Designing a minibinder against a DUF2023 protein

The target is a DUF2023 domain-containing protein from Aminomonas paucivorans, or possibly one domain of it: MQVFLHHVYEYLKGVRQLILHTTLTEHLCEMEARLRKEEIAYVAYPLGCSRVNLFFGNPLCVEVVRRIAKPNLTEWTEEEDFILGILLGYDKLQQCRRFLDFRERSRERLVG

The starting binder has 65 residues: GPESTFLFEKIREILLEIIYSNYEESKKELEKEGGSEEEFKIAEEYFKFQLEHVDEIANIILDIL

Folding the sequences together gives this model.
Amino acid sequence: MQVFLHHVYEYLKGVRQLILHTTLTEHLCEMEARLRKEEIAYVAYPLGCSRVNLFFGNPLCVEVVRRIAKPNLTEWTEEEDFILGILLGYDKLQQCRRFLDFRERSRERLVG
Amino acid sequence: GPESTFLFEKIREILLEIIYSNYEESKKELEKEGGSEEEFKIAEEYFKFQLEHVDEIANIILDIL
């Protein structure tokens, strides 16, 4: 709950536009109630038997999540993963490394 | 159409906010952790790449929506 409330604060301050919070299913109702109180857009998807992935934030970002959501997350394209990674802004140093790898592969193809 | 143009501009505005915010947060983390000159350069290159391709990224999002 404390981590969730910190993420809500980050969104309200404009630090992030889209948050993914993975939590136990039993906590979802309380979190949804708080998001509704703050008038924050959200969508939740099951993750296995007892967990959920709760996406919340800017309505346009949440709609992107709804449109790319698939029953099996492994079916997402590289493009969809890239877009979501930008919107979420998680693990910025790891994203920089992924960018370097992507740039090298793109140069190899484009230089052809 | 006019609806697509308006939505594109809205998406582009949100992307710019995200790109700048992510870059500022990356710099704060590197300063706090004592990041190397190379790490700062990589963060800047990633930022410039996103800015350079912001219209392409916005179009991808528009096609999703």

The site is mostly helical. Target L60, V64, I68, F82, I83, I86 and L87 form a hydrophobic surface, which continues toward C96, F99 and L100 and is bordered by polar residues such as Q17, R67, K92 and R103. The binder lays two helices across it. All structures and binding effects here are model predictions, and experiments might show otherwise.

Each design is compared with the reference, the best binder so far, which is initially the starting sequence. Mutations always refer to the binder.

L65I seems not to matter for predicted binding. At the binder's C-terminus, either side chain packs against target E63 and V64, while the backbone hydrogen-bonds to target R67. Binder K10 loses touch with target L60, at no apparent cost. The reference is unchanged.

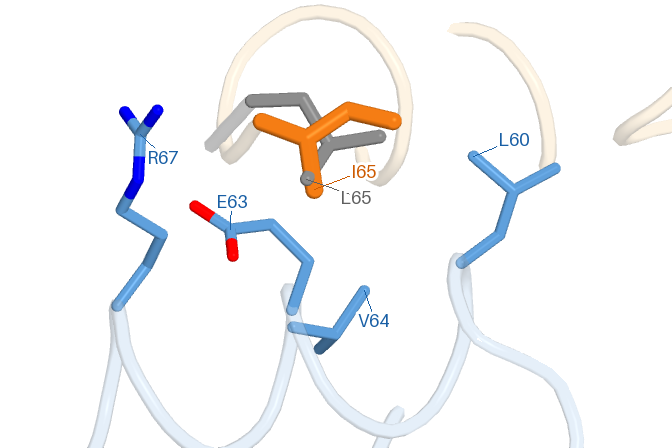
L65I near target L60, E63, V64 and R67, with the old side chain in gray, the new one in orange and target residues in blue. Only one of the repeated predictions is pictured each time, with dashes for its possible hydrogen bonds; a bond that most other predictions lack is treated as absent in the text.

With Q50L, binding is expected to increase. The glutamine in helix 2 only grazes target I86, whereas leucine packs against it. A nonpolar side chain probably suits this greasy patch better than an amide, which needs hydrogen-bond partners. This design becomes the reference.

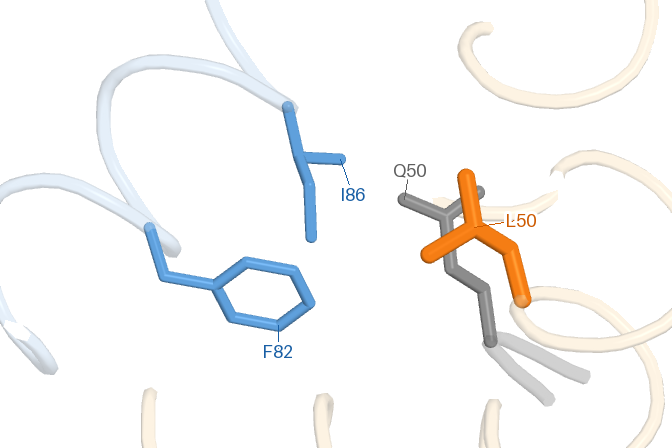
Q50L near target F82 and I86.

After L50F and I64L together, predicted binding deteriorates sharply. Binder F50 reaches target F82 as well as I86, but binder L64 gives up isoleucine's packing on target V64, R67 and I68 and lies against E80 instead. That lost packing is a plausible cause, although the larger ring may also contribute. Neither mutation is kept.

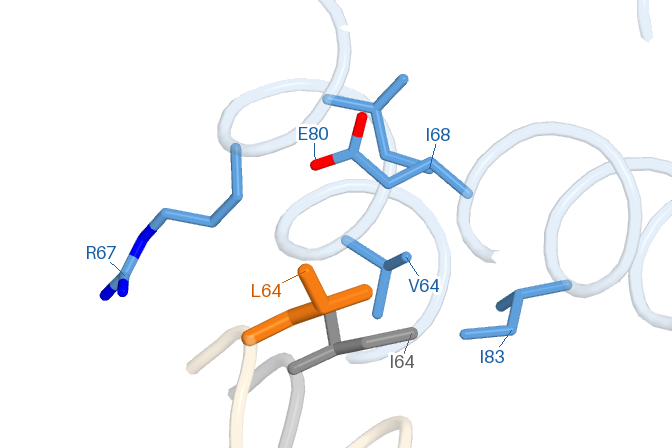
I64L near target V64, R67, I68, E80 and I83.

The binder with E29W is predicted to be comparable to the reference. Neither side chain at this helix 1 position makes steady contact with the target, so the big aromatic ring apparently has nothing to bury itself against. The mutation is dropped.

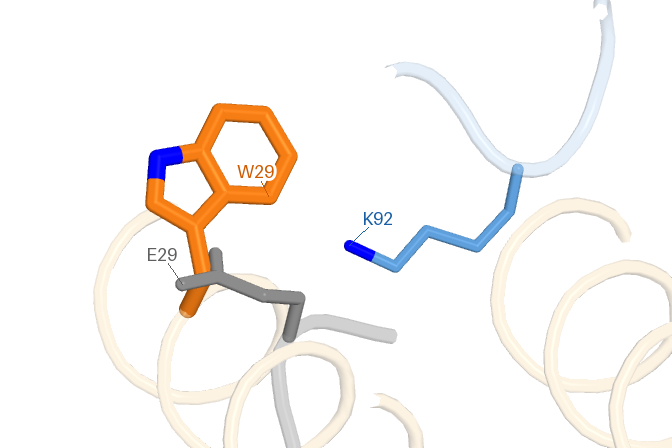
E29W near target K92.

For I61Y, the computed consequence is a large loss in binding. Isoleucine, late in helix 2, packs on target I83. Tyrosine instead lies against target V64 and L87 and hydrogen-bonds to the backbone of target L60 and C61. New contacts do not guarantee a better fit, and the ring may be too long for this space. Isoleucine stays.

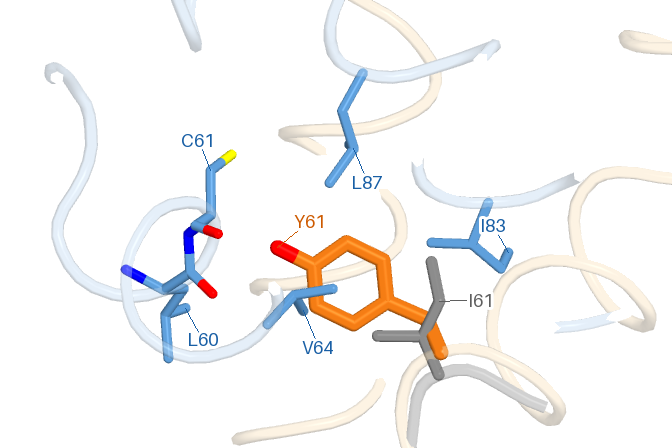
I61Y near target L60, C61, V64, I83 and L87.

Consider L15A with I64R, which is predicted to hurt binding badly. Binder L15 only brushes target I86 and L87, while binder I64 packs on target V64, R67 and I68. The mutant cannot be placed reliably on the target, so there are no new contacts to read. Arginine in a hydrophobic spot beside another arginine is a likely problem, but alanine could also weaken the binder's core. Both are discarded.

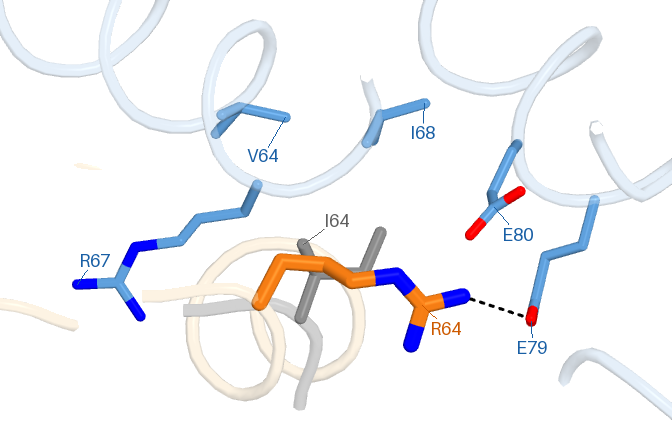
I64R near target V64, R67, I68, E79 and E80.

The pair S26L and F47H seems to help predicted binding. In helix 1, serine hardly reaches target K92, whereas leucine packs on both K92 and L93. Lysine's long hydrocarbon stem can make a good partner for leucine. Binder E39 also gains contact with target L93, and binder E45 forms a salt bridge with target R103. Position 47 has no steady target contact either way, and its share of the gain is unknown. Both mutations enter the reference.

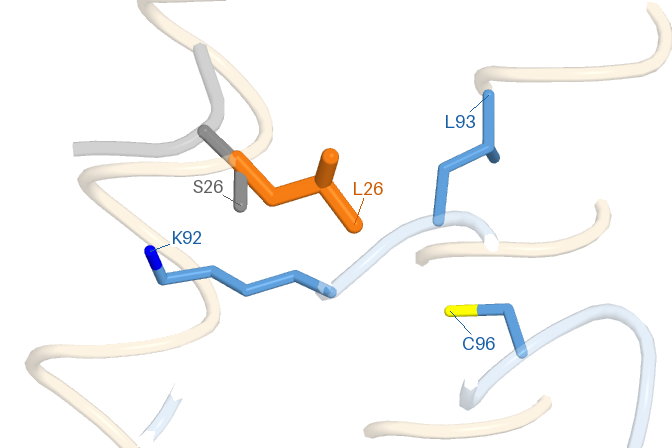
S26L near target K92, L93 and C96.

With I14F, binding is expected to decrease. Isoleucine in helix 1 touches target L60, and phenylalanine adds target Q17, N58 and C61. However, binder L7 and K10 come off target L60, and binder S21 loses its hydrogen bond to the backbone of target V15. The ring may be nudging the helix out of place, and it is not kept.

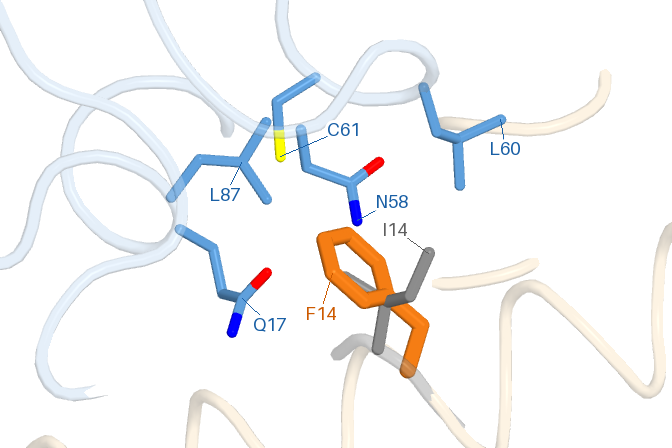
I14F near target Q17, N58, L60, C61 and L87.

After I42A, predicted binding deteriorates. Isoleucine in helix 2 spans target C96 and L100, but alanine retains only L100. The shorter side chain presumably leaves hydrophobic surface uncovered, so the reference keeps isoleucine.

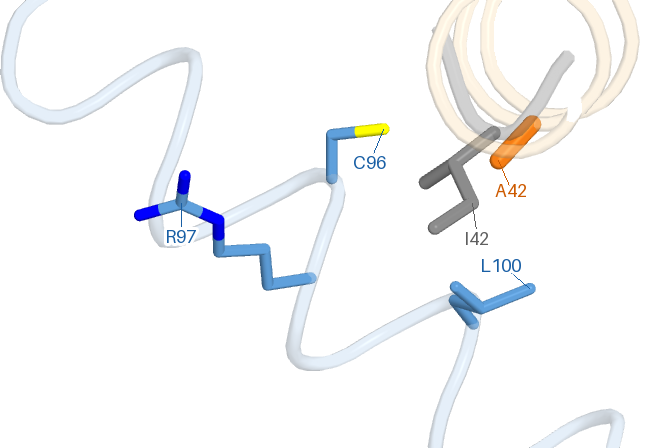
I42A near target C96, R97 and L100.

The binder with T5E and I14L is predicted to match the reference. Position 5 has no steady target contact before or after. Binder L14 holds on to target L60 and adds Q17 and N58, while binder L7 loses L60. These shifts may cancel, or the two mutations may offset each other. The pair is not carried forward.

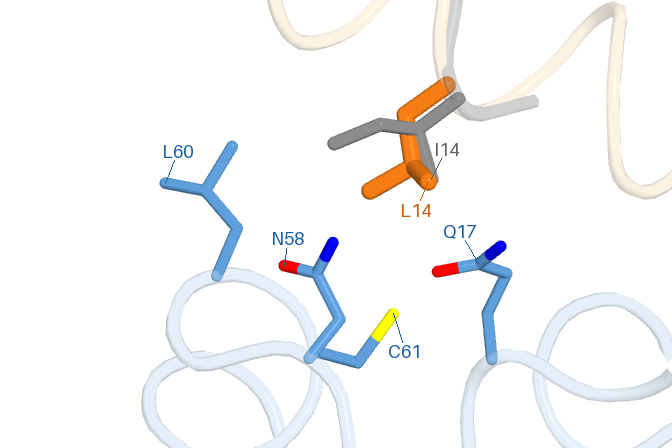
I14L near target Q17, N58, L60 and C61.

For L30E with L65A, the computed result is a large loss in binding. Binder position 30 loses its light touch on target L93. Terminal alanine gives up the packing on target E63 and V64 and the backbone hydrogen bond to R67. Binder N22 and Y46 also lose hydrogen bonds, suggesting a wider disturbance that cannot be pinned on either mutation. Both are dropped.

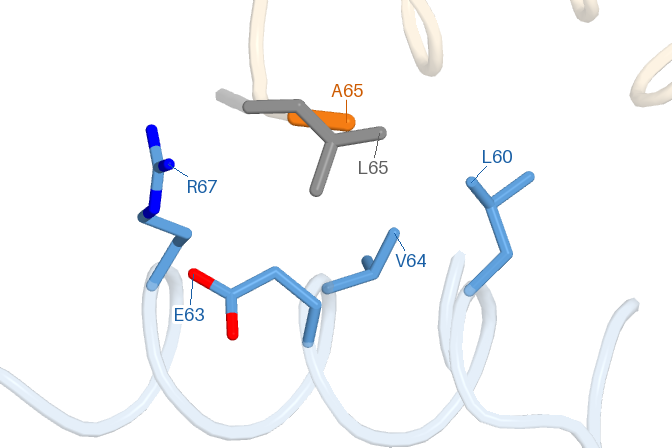
L65A near target L60, E63, V64 and R67.

Take L15F, which is predicted to hurt binding greatly. A glancing contact from helix 1 to target I86 becomes real packing, so the contacts do not explain the loss. One possibility is that the ring crowds the binder's own helices. Leucine stays.

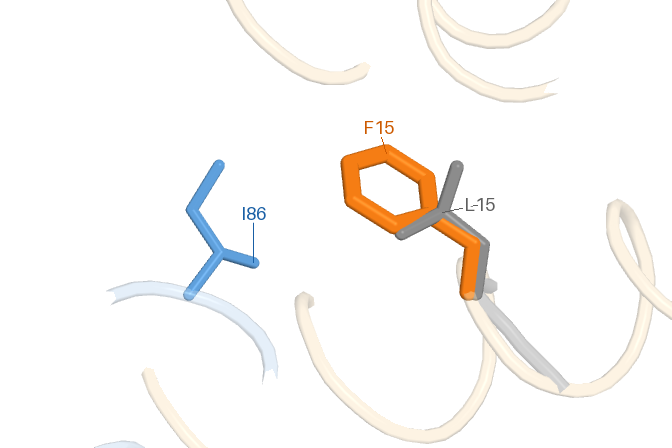
L15F near target I86.

Together, I14L and E56K seem to help predicted binding. Binder L14 again packs on target Q17, N58 and L60, while binder L7 leaves L60. Position 56, in helix 2, has no steady target contact with either charge. Since I14L gives no gain alongside T5E, the partner mutation appears to matter, perhaps through overall charge or helix stability, but neither is tested alone. This design becomes the reference.

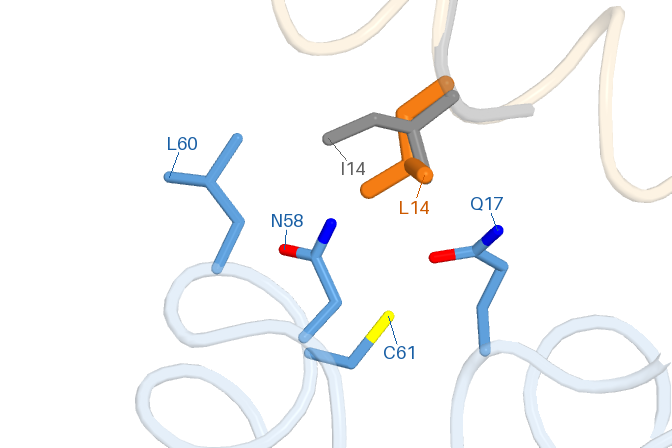
I14L near target Q17, N58, L60 and C61.

With N22A and L50H, binding is expected to fall steeply. Binder N22, in helix 1, hydrogen-bonds to the backbone of target I86 and packs on K92, and alanine does neither. Binder L50, which now rests on target F82, becomes a more polar histidine against I86. Either change could be costly, and neither is kept.

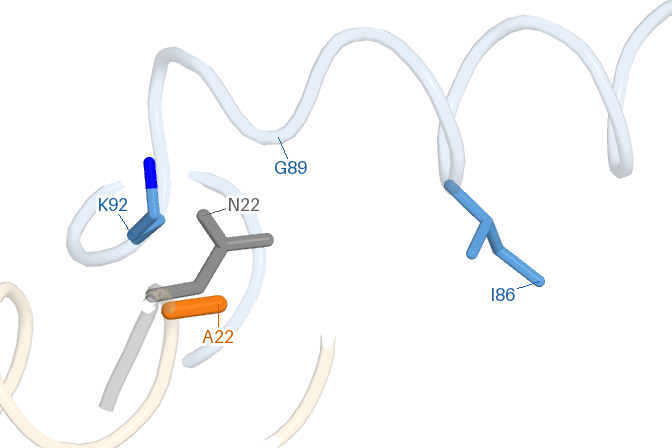
N22A near target I86, G89 and K92.

After I18M and L50A, predicted binding deteriorates sharply. In helix 1, methionine retains target Q17 and L87 but loses I86, while alanine at binder position 50 scarcely reaches target F82 or I86. Other binder residues pick up contacts there, apparently without making up the difference. The pair is discarded, with the blame unresolved.

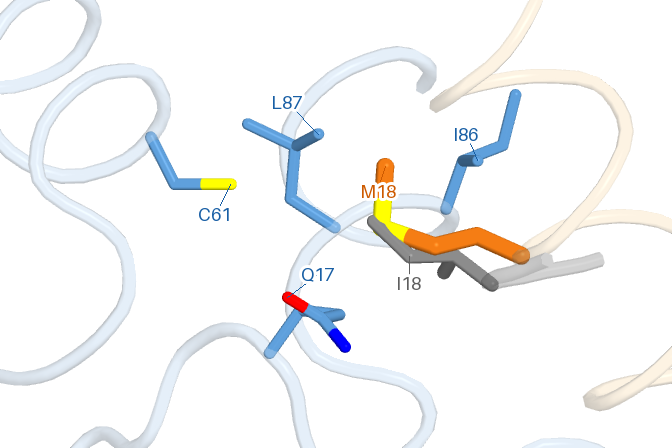
I18M near target Q17, C61, I86 and L87.

The binder with L26S is predicted to be weaker than the reference. Serine still touches target K92 but loses L93. This reversal isolates position 26 and supports the idea that leucine contributes to the earlier gain with F47H. Leucine remains.

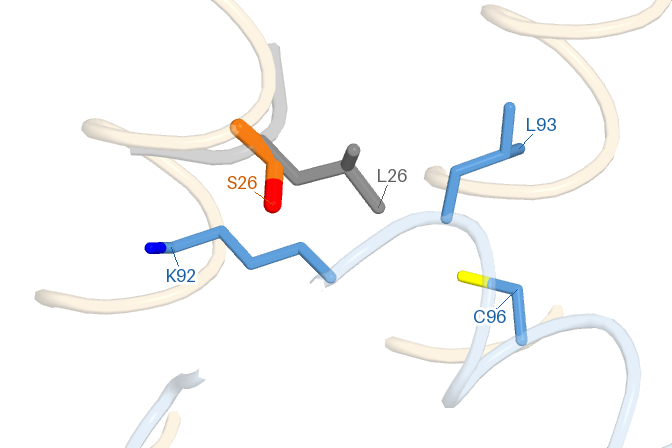
L26S near target K92, L93 and C96.

For I61T, the computed consequence is a loss in binding. Threonine is branched like isoleucine but smaller and polar, and it only skims target V64 and I83. Together with the tyrosine result, this suggests that the position needs a medium-sized nonpolar side chain. The reference is unchanged.

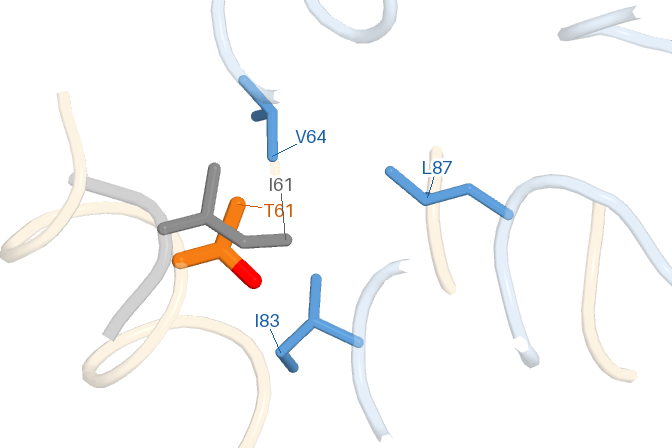
I61T near target V64, I83 and L87.

Now consider N22R with L26D, which is predicted to hurt binding severely. Arginine forfeits the hydrogen bond to the backbone of target I86 and only brushes target G89 and D91. Aspartate loses target L93 and hardly meets K92. Opposite charges lie nearby, yet no salt bridge forms at either position to offset the lost contacts. Neither mutation is kept.

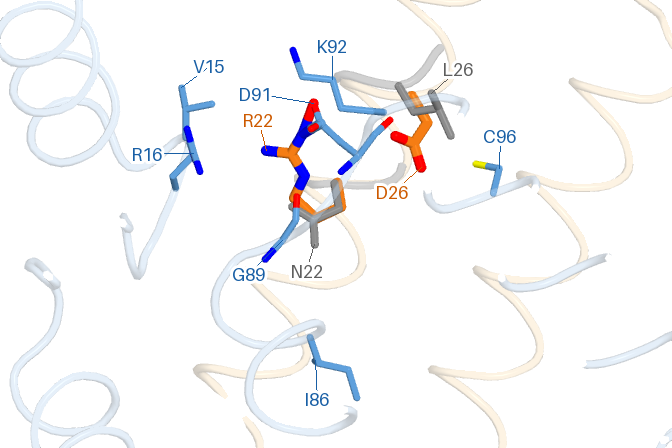
N22R and L26D near target V15, R16, I86, G89, D91, K92 and C96.

The best design carries I14L, S26L, F47H, Q50L and E56K. It has a confidently modelled interface and is predicted to bind far better than the start: GPESTFLFEKIRELLLEIIYSNYEELKKELEKEGGSEEEFKIAEEYHKFLLEHVDKIANIILDIL

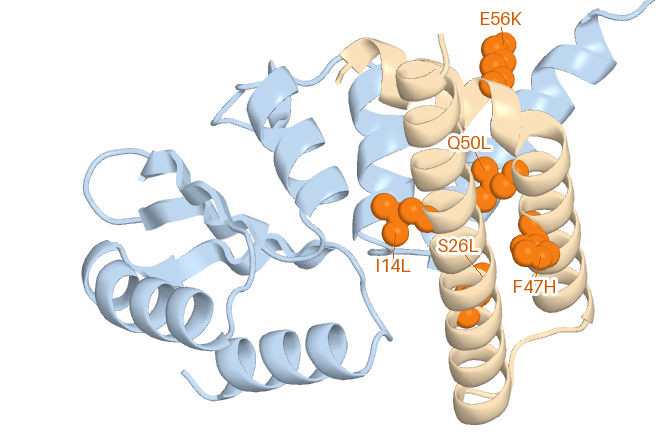
The final complex, with the target in pale blue, the binder in pale orange and side chains that differ from the start as orange spheres.

For this target, the predictions favor medium-sized aliphatic side chains along the interface. The clearest cases are binder L50 by target F82 and I86, binder L26 on target K92 and L93, binder I42 on target C96 and L100, and binder I61 on target I83. They also favor leucine or isoleucine at binder positions 14 and 65, and leucine at 15.

With less certainty, because the evidence comes from paired mutations, they favor keeping binder I18 on target I86 and L87, binder I64 against target V64 and R67, and binder N22 for its hydrogen bond to the target backbone. Binder Y46 on target Q95, C96 and F99, and the salt bridges from binder E39 and E45 to target R97 and R103, help complete the modelled interface but are never tested directly.

The predictions argue against aromatic rings at binder positions 14, 15 and 61, against shrinking the hydrophobic anchors, and against trading packing or a backbone hydrogen bond for a charge that finds no partner.